Interviewer: A tyrosine lies among acidic side chains on a sheet of our target, thymidylate synthase from Bacilli. The binder is a nanobody, and each chain is numbered sequentially, without an antibody scheme.

Target: MNVVFVLTETAEEVLQMVSNDVAGLLAAVKGESVSFPFGNYQYDSHTLDHYLLENGTYQQELVIYLKPEQKNNETILPLPKMQD

Starting nanobody: EVQLVESGGGVVQPGGSLRLSCAASGFTLSNYIMYWYRQAAGIERELIAAILSNGVTKYVDSVKGRFTISRDNSENTMYLQMNSLRAEDTGLYYCARGRRNYIRLEVPLEDMDSWGQGTLVTVSS

The two are predicted to dock like this:
Amino acid sequence: MNVVFVLTETAEEVLQMVSNDVAGLLAAVKGESVSFPFGNYQYDSHTLDHYLLENGTYQQELVIYLKPEQKNNETILPLPKMQD
Amino acid sequence: EVQLVESGGGVVQPGGSLRLSCAASGFTLSNYIMYWYRQAAGIERELIAAILSNGVTKYVDSVKGRFTISRDNSENTMYLQMNSLRAEDTGLYYCARGRRNYIRLEVPLEDMDSWGQGTLVTVSS
């Protein structure tokens, strides 16, 4: 299944991956933190999204929403994004 | 049928202003991430701004502080207010509807499931 990590407040993608163990992945992300080289985050929520492709089939994505961990790590590295 | 129709393009002198409109039909505009793109002659379409379903706005650095994206949900219309226009802003301006509920790292053109026909902006010195 396609899995996408997204920041809740900015709606920006952090990482895209494929998982063959969605239940295990969800259990892990609901743990103490979700760690990347550019910072630590906490699980916020998730959705199962479906997108209609041009060939008329649906693509399914698990979207995991993350919030910044409530420690002082919001300034580690900028994410690749448009600036508002 | 989903349709996007841009309007408001024209010829303007450097330092001038224009307001572009994107009228949407066949869907509720505020349920989607909506984008503005532009295309100068001989290059690929360039992302310039986005407005999220919750109303948060985002801009590329080259237009930040000069352009303002907004929408009127009662008219199902998105706008781009362009101030302090420069010759480099010349191009065909498109609105687009995002396929996803989030903004990808590189917002590729295939993330748009609908495009308008574009409105031409010419900044002549």

How do they meet?

Designer: The structures are modelled, not measured, so every binding effect is a prediction. That target tyrosine, Tyr51, supports Arg99 and Arg100 of the binder's CDR3 loop. Binder Tyr102 covers a valine patch, and the backbone at Ile103 and Leu105 hydrogen-bonds to the target loop around Glu13. From CDR2, Leu52 meets target Ala11, and Lys58 forms a salt bridge with target Glu12.

Interviewer: Might the Y59S, L105R variant be expected to bind more poorly?

Designer: No; predicted binding is similar, so the start remains our reference, the best design so far. Binder position 59 makes no lasting contact either way. Arg105 keeps the backbone bond to target Glu13 but trades leucine's packing there for a hydrogen bond to the Val14 backbone, perhaps an even exchange.

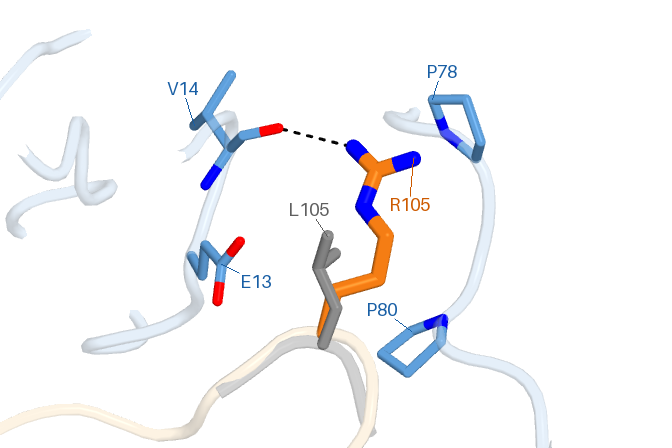
L105R near target Glu13 and Val14, with the old side chain gray, the new one orange and target residues blue. Dashes in these pictures mark polar contacts in a single prediction; a bond that most other predictions lack is treated as absent in the text.

Interviewer: Do T57N and Y102D improve recognition of the target?

Designer: No, predicted recognition worsens, and the variant cannot be placed reliably. Binder Thr57 has no regular partner, whereas Tyr102 rests against target Val4, Val6, Glu13 and Val63 and hydrogen-bonds to Glu61. Aspartate would put negative charge among valines and glutamates, making it the likelier culprit.

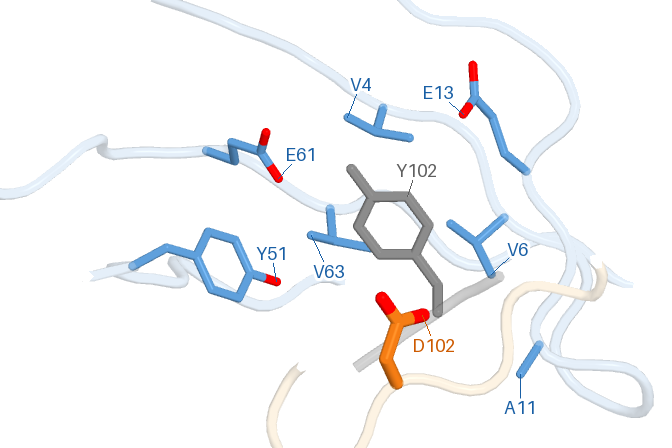
Y102D laid onto the reference pose, with target Val4, Val6, Glu61 and Val63.

Interviewer: Classify R104L with L105I: affinity-enhancing, affinity-reducing or neutral?

Designer: Affinity-reducing, by prediction, with an uncertain pose. In the reference, Arg104 grazes target Glu13 and Gln16, and Leu105 lies against Glu13. Losing positive charge may matter, as may branching beside a bonded backbone, but this step cannot separate them.

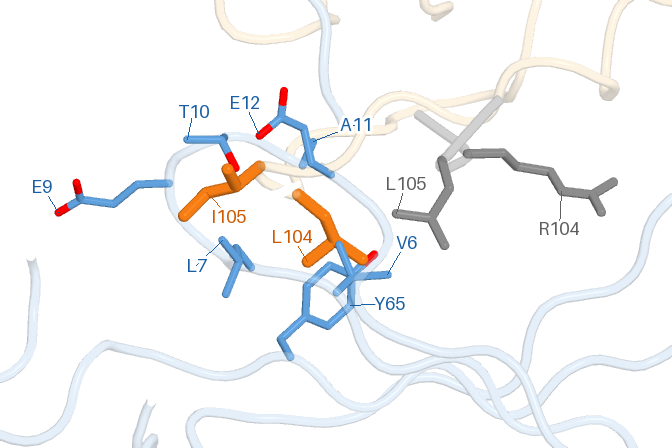
R104L and L105I overlaid on the reference pose, with target Thr10, Ala11 and Glu12.

Interviewer: Would P108E make the binder better?

Designer: Probably, yes; it is predicted to improve binding and enters the reference. Neither proline nor glutamate at this CDR3 position holds a target contact, so contacts don't explain the gain. Removing proline's constraint might let the loop settle differently.

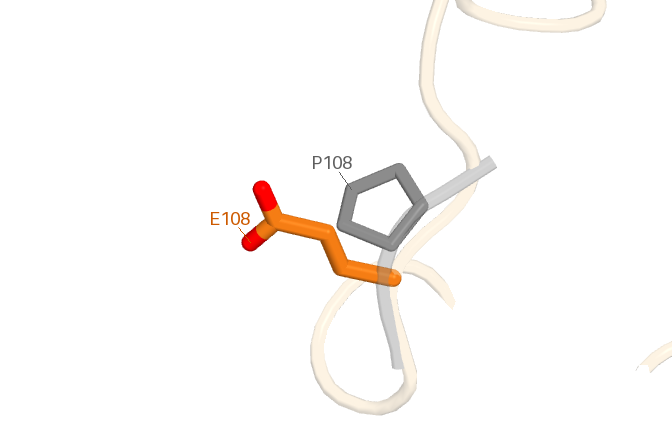
P108E, with no target residue close enough to draw.

Interviewer: Might I33V with L105R bind more poorly?

Designer: No; modelled binding is about the same, and neither is kept. In CDR1, valine loses Ile33's faint touch on target Ala11. Arg105 again exchanges packing against target Glu13 for a bond to the Val14 backbone.

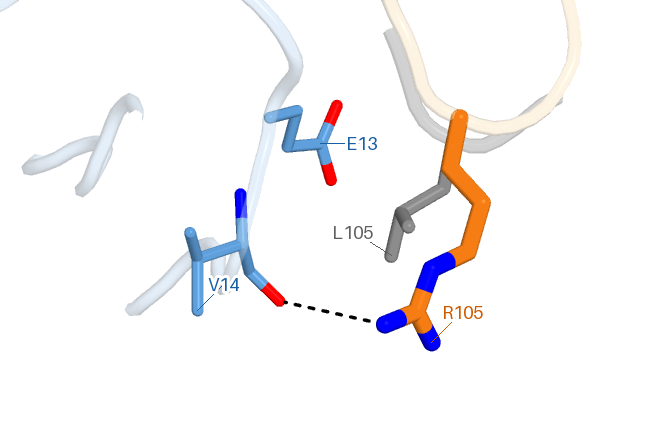
L105R beside target Glu13 and Val14.

Interviewer: Do L52F and R104Y confer better recognition?

Designer: No, predicted recognition is far worse, and no dependable pose emerges. The reference's Leu52 fits against target Thr10 and Ala11, while Arg104 only skims Glu13 and Gln16. Phenylalanine may crowd that target loop, though the tyrosine could share the blame.

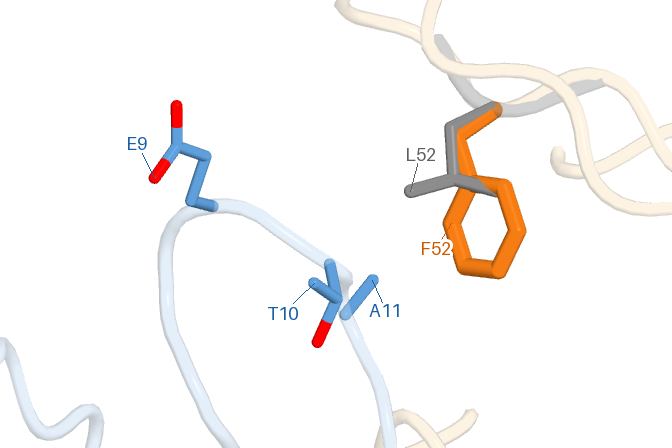
L52F laid onto the reference pose, near target Glu9, Thr10 and Ala11.

Interviewer: How would you classify N101M, R104L and L105Y together?

Designer: As reducing predicted affinity. Binder positions 101 and 104 retain their marginal contacts. Tyr105 keeps the backbone bond to target Glu13 but loses the packing, and binder Arg100 loses its salt bridge to target Glu61. No single mutation or lost contact can be held responsible.

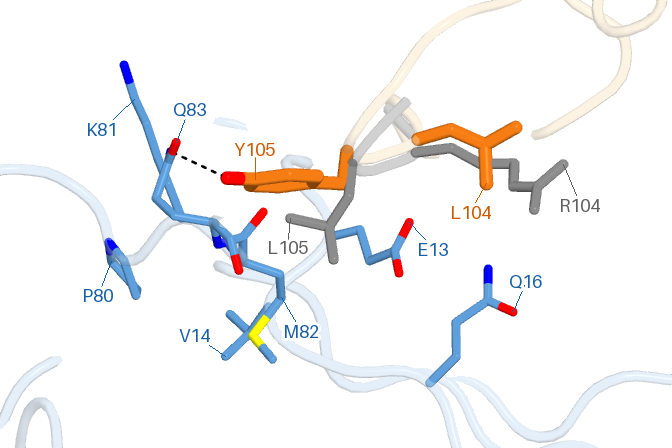
L105Y and R104L with target Glu13, Val14 and Gln16.

Interviewer: Would S53R with I103K make a better binder?

Designer: Probably, yes; the prediction improves, and both carry forward. Position 53 in CDR2 has no stable contact before or after. Lys103 preserves the backbone pairing with target Ala11 and Glu13, while binder Leu52 comes away from Ala11. Added positive charge may suit this acidic surface, but neither mutation makes a new contact to show it.

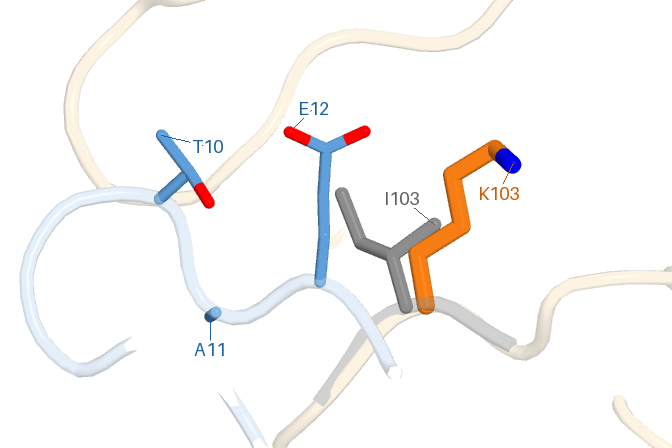
I103K beside target Thr10, Ala11 and Glu12.

Interviewer: Might L52I be expected to weaken binding?

Designer: Yes, much poorer binding is expected. Binder Leu52 now leans on target Thr10 and Glu12; with isoleucine, the pose becomes unreliable. The two are isomers, so shape is the likely issue: isoleucine's branch near the backbone may point its bulk awkwardly.

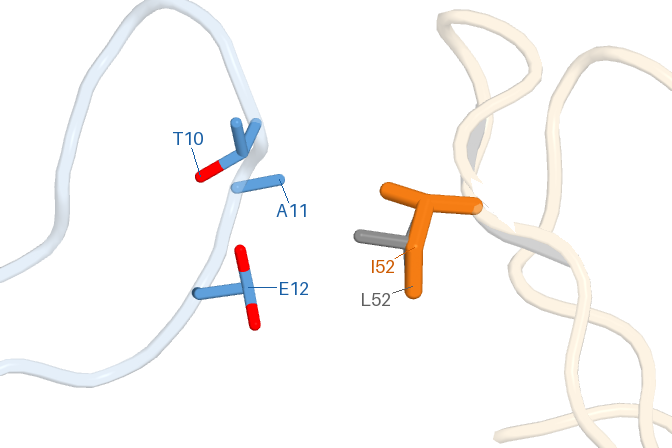
L52I overlaid on the reference pose, with target Thr10, Ala11 and Glu12.

Interviewer: Does K58N with R100L improve recognition?

Designer: No, computed recognition falls sharply, leaving the pose in doubt. In the reference, Lys58 forms salt bridges with target Glu12 and Asp84. Arg100 pairs with target Glu61, and both lies against and hydrogen-bonds to Tyr51. Neutral replacements cannot make those charge pairs, which plausibly explains the drop.

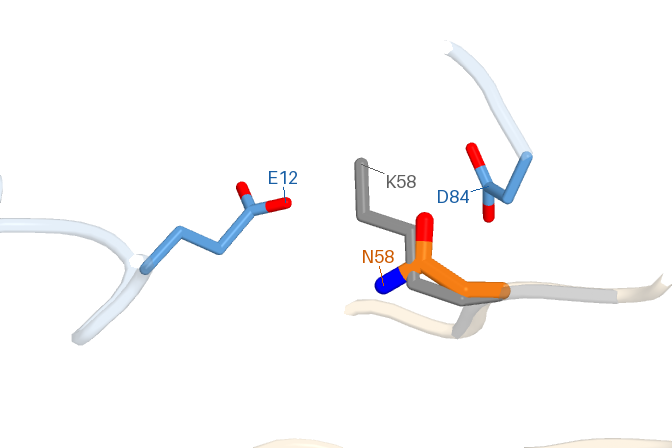
K58N laid onto the reference pose, with target Glu12 and Asp84.

Interviewer: Classify the Y59L, R100N, N101D variant.

Designer: Strongly affinity-reducing in the model, with no trustworthy placement. Binder Tyr59 only brushes target Asp84, but Arg100 engages Tyr51 and Glu61, and Asn101 hydrogen-bonds to target Asp49. Asparagine lacks arginine's reach and charge, and an aspartate beside Asp49 would probably be repelled.

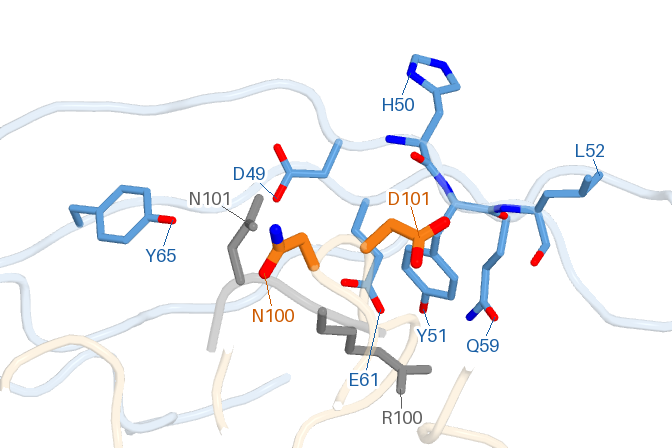
R100N and N101D overlaid on the reference pose, with target Asp49, Tyr51 and Glu61.

Interviewer: Would R99V, R104K and L105N improve the binder?

Designer: Probably not; the prediction looks far worse, and the pose is unresolved. The reference's Arg99 lies on target Tyr51 and bonds to the backbone of target Leu52, which a valine side chain cannot do. Lysine conserves the charge at 104, while Asn105 may give up packing against target Glu13. Their shares are unknown.

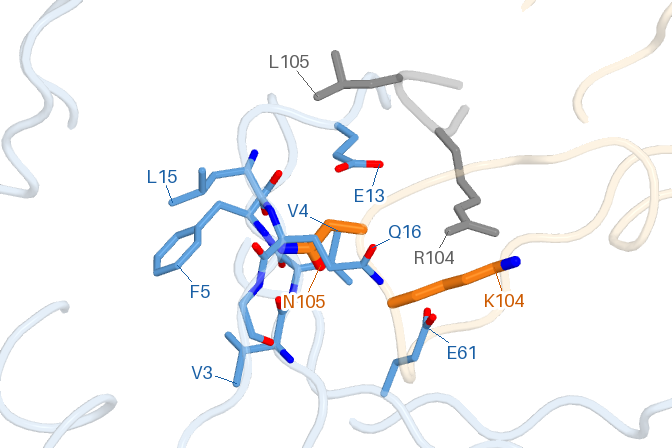
L105N and R104K laid onto the reference pose, with target Glu13, Leu15 and Gln16.

Interviewer: Might L52T, K103I and L105K together bind more poorly?

Designer: No; better binding is predicted, and this becomes the reference. Thr52 sits against target Ala11, where leucine meets Thr10 and Glu12. The restored Ile103 keeps the backbone pairing. Lys105 retains leucine's contacts with target Glu13, adds packing against Val14 and bonds to its backbone, plausibly using both its long stem and its polar tip. The gain comes despite binder Arg100 losing its salt bridge to target Glu61.

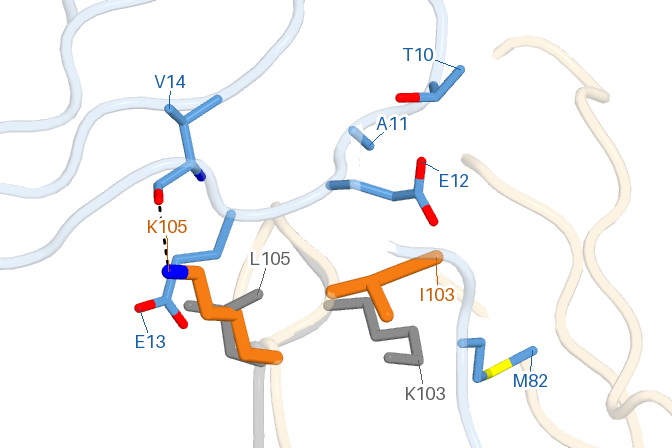
L105K and K103I with target Ala11, Glu12, Glu13 and Val14.

Interviewer: Does I103W confer improved recognition?

Designer: No, modelled recognition worsens. Tryptophan keeps the backbone pairing, adds packing against target Ala11 and Glu12, and bonds to the Thr10 backbone. Elsewhere, binder Arg100 gains a hydrogen bond to target Gln59, while Tyr102 loses packing against target Glu61. The large ring may disturb its neighbor, but contacts don't clearly explain the loss.

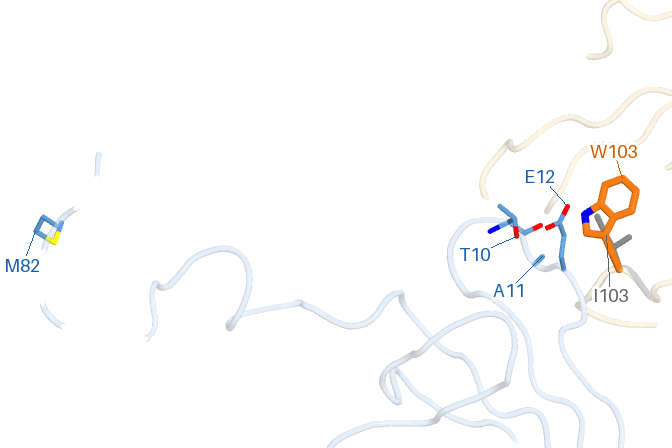
I103W beside target Thr10, Ala11 and Glu12.

Interviewer: Is I103P enhancing, reducing or neutral for affinity?

Designer: It greatly reduces predicted affinity, and the binder finds no convincing position. Ile103 pairs backbone to backbone with target Ala11 and Glu13. Proline lacks the amide hydrogen and restricts backbone angles, so it probably breaks that pairing.

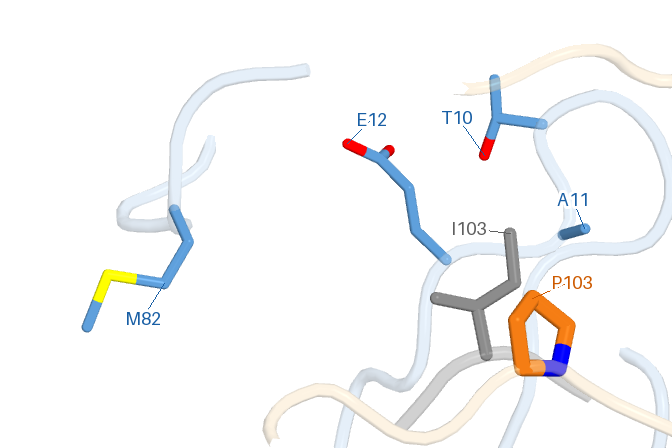
I103P with target Thr10, Ala11 and Glu12.

Interviewer: Would T52L make the binder better?

Designer: Probably not; predicted binding is worse, so threonine stays. Leucine touches target Thr10 as well as Ala11, yet the extra contact doesn't pay. This step isolates binder position 52 and suggests that a smaller, polar side chain suits it better.

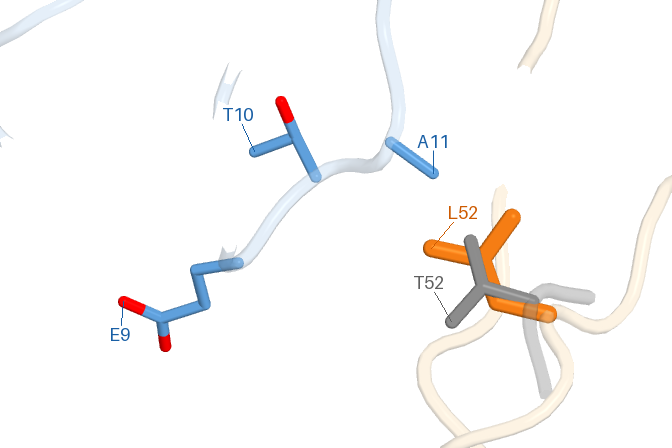
T52L near target Glu9, Thr10 and Ala11.

Interviewer: Might N54F, K58N and Y102N give poorer binding?

Designer: Yes, far poorer binding is expected, with no reliable pose. Asn54 in CDR2 scarcely reaches target Thr8. The likelier costs are Lys58's salt bridge to target Glu12, and Tyr102's cover of the valine patch and hydrogen bonds to target Gln16 and Glu61.

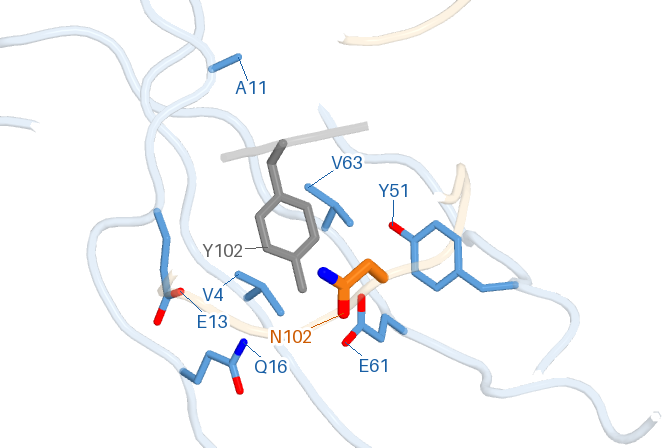
Y102N overlaid on the reference pose, with target Val4, Gln16, Glu61 and Val63.

Interviewer: Do K105A, E106N and E110S improve recognition?

Designer: No; predicted recognition is essentially unaffected, and the reference stands. Ala105 keeps the contacts with target Glu13 but loses Val14. CDR3 positions 106 and 110 stay without lasting partners. Binder Arg99 and Arg100 gain salt bridges to target Glu54 and Glu61 respectively, which may compensate.

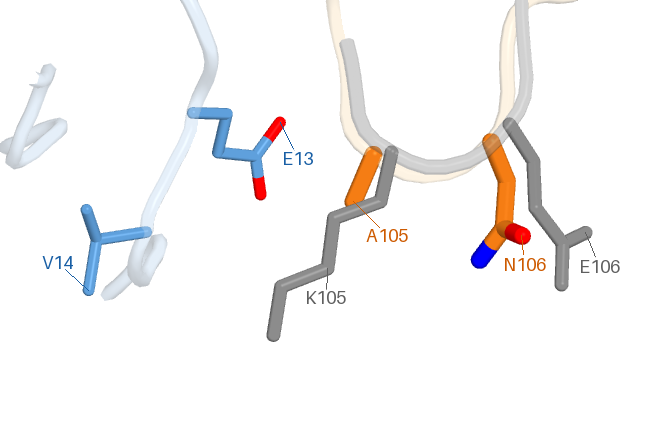
K105A and E106N beside target Glu13 and Val14.

Interviewer: Which design comes out best?

Designer: The one carrying L52T, S53R, L105K and P108E. It is predicted to bind far better than the start, with a confidently modelled interface.

Its sequence is: EVQLVESGGGVVQPGGSLRLSCAASGFTLSNYIMYWYRQAAGIERELIAAITRNGVTKYVDSVKGRFTISRDNSENTMYLQMNSLRAEDTGLYYCARGRRNYIRKEVELEDMDSWGQGTLVTVSS

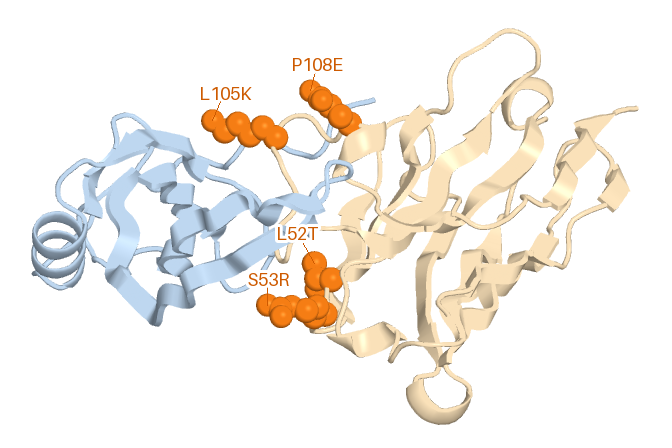
The whole final complex, with the target pale blue, the binder pale orange and side chains that differ from the start as orange spheres.

Interviewer: What does this target want from a binder?

Designer: The predictions favor a CDR3 with arginines at 99 and 100 against target Tyr51, a neutral hydrogen-bonding Asn101 beside target Asp49, and Tyr102 over the valine patch. In CDR2, they favor Lys58 facing target Glu12. Those preferences rest on contacts and combined mutations.

Single mutations support threonine over leucine at binder position 52, isoleucine over tryptophan or proline at 103, and glutamate over proline at 108, outside the contact surface. Lysine also preserves the backbone pairing at 103. Position 105 appears more tolerant, with lysine reaching target Val14.

The predictions argue against isoleucine and probably phenylalanine at 52, aspartate at 101 or 102, proline or a large ring at 103, and stripping positive charge from the binder residues that face this acidic site.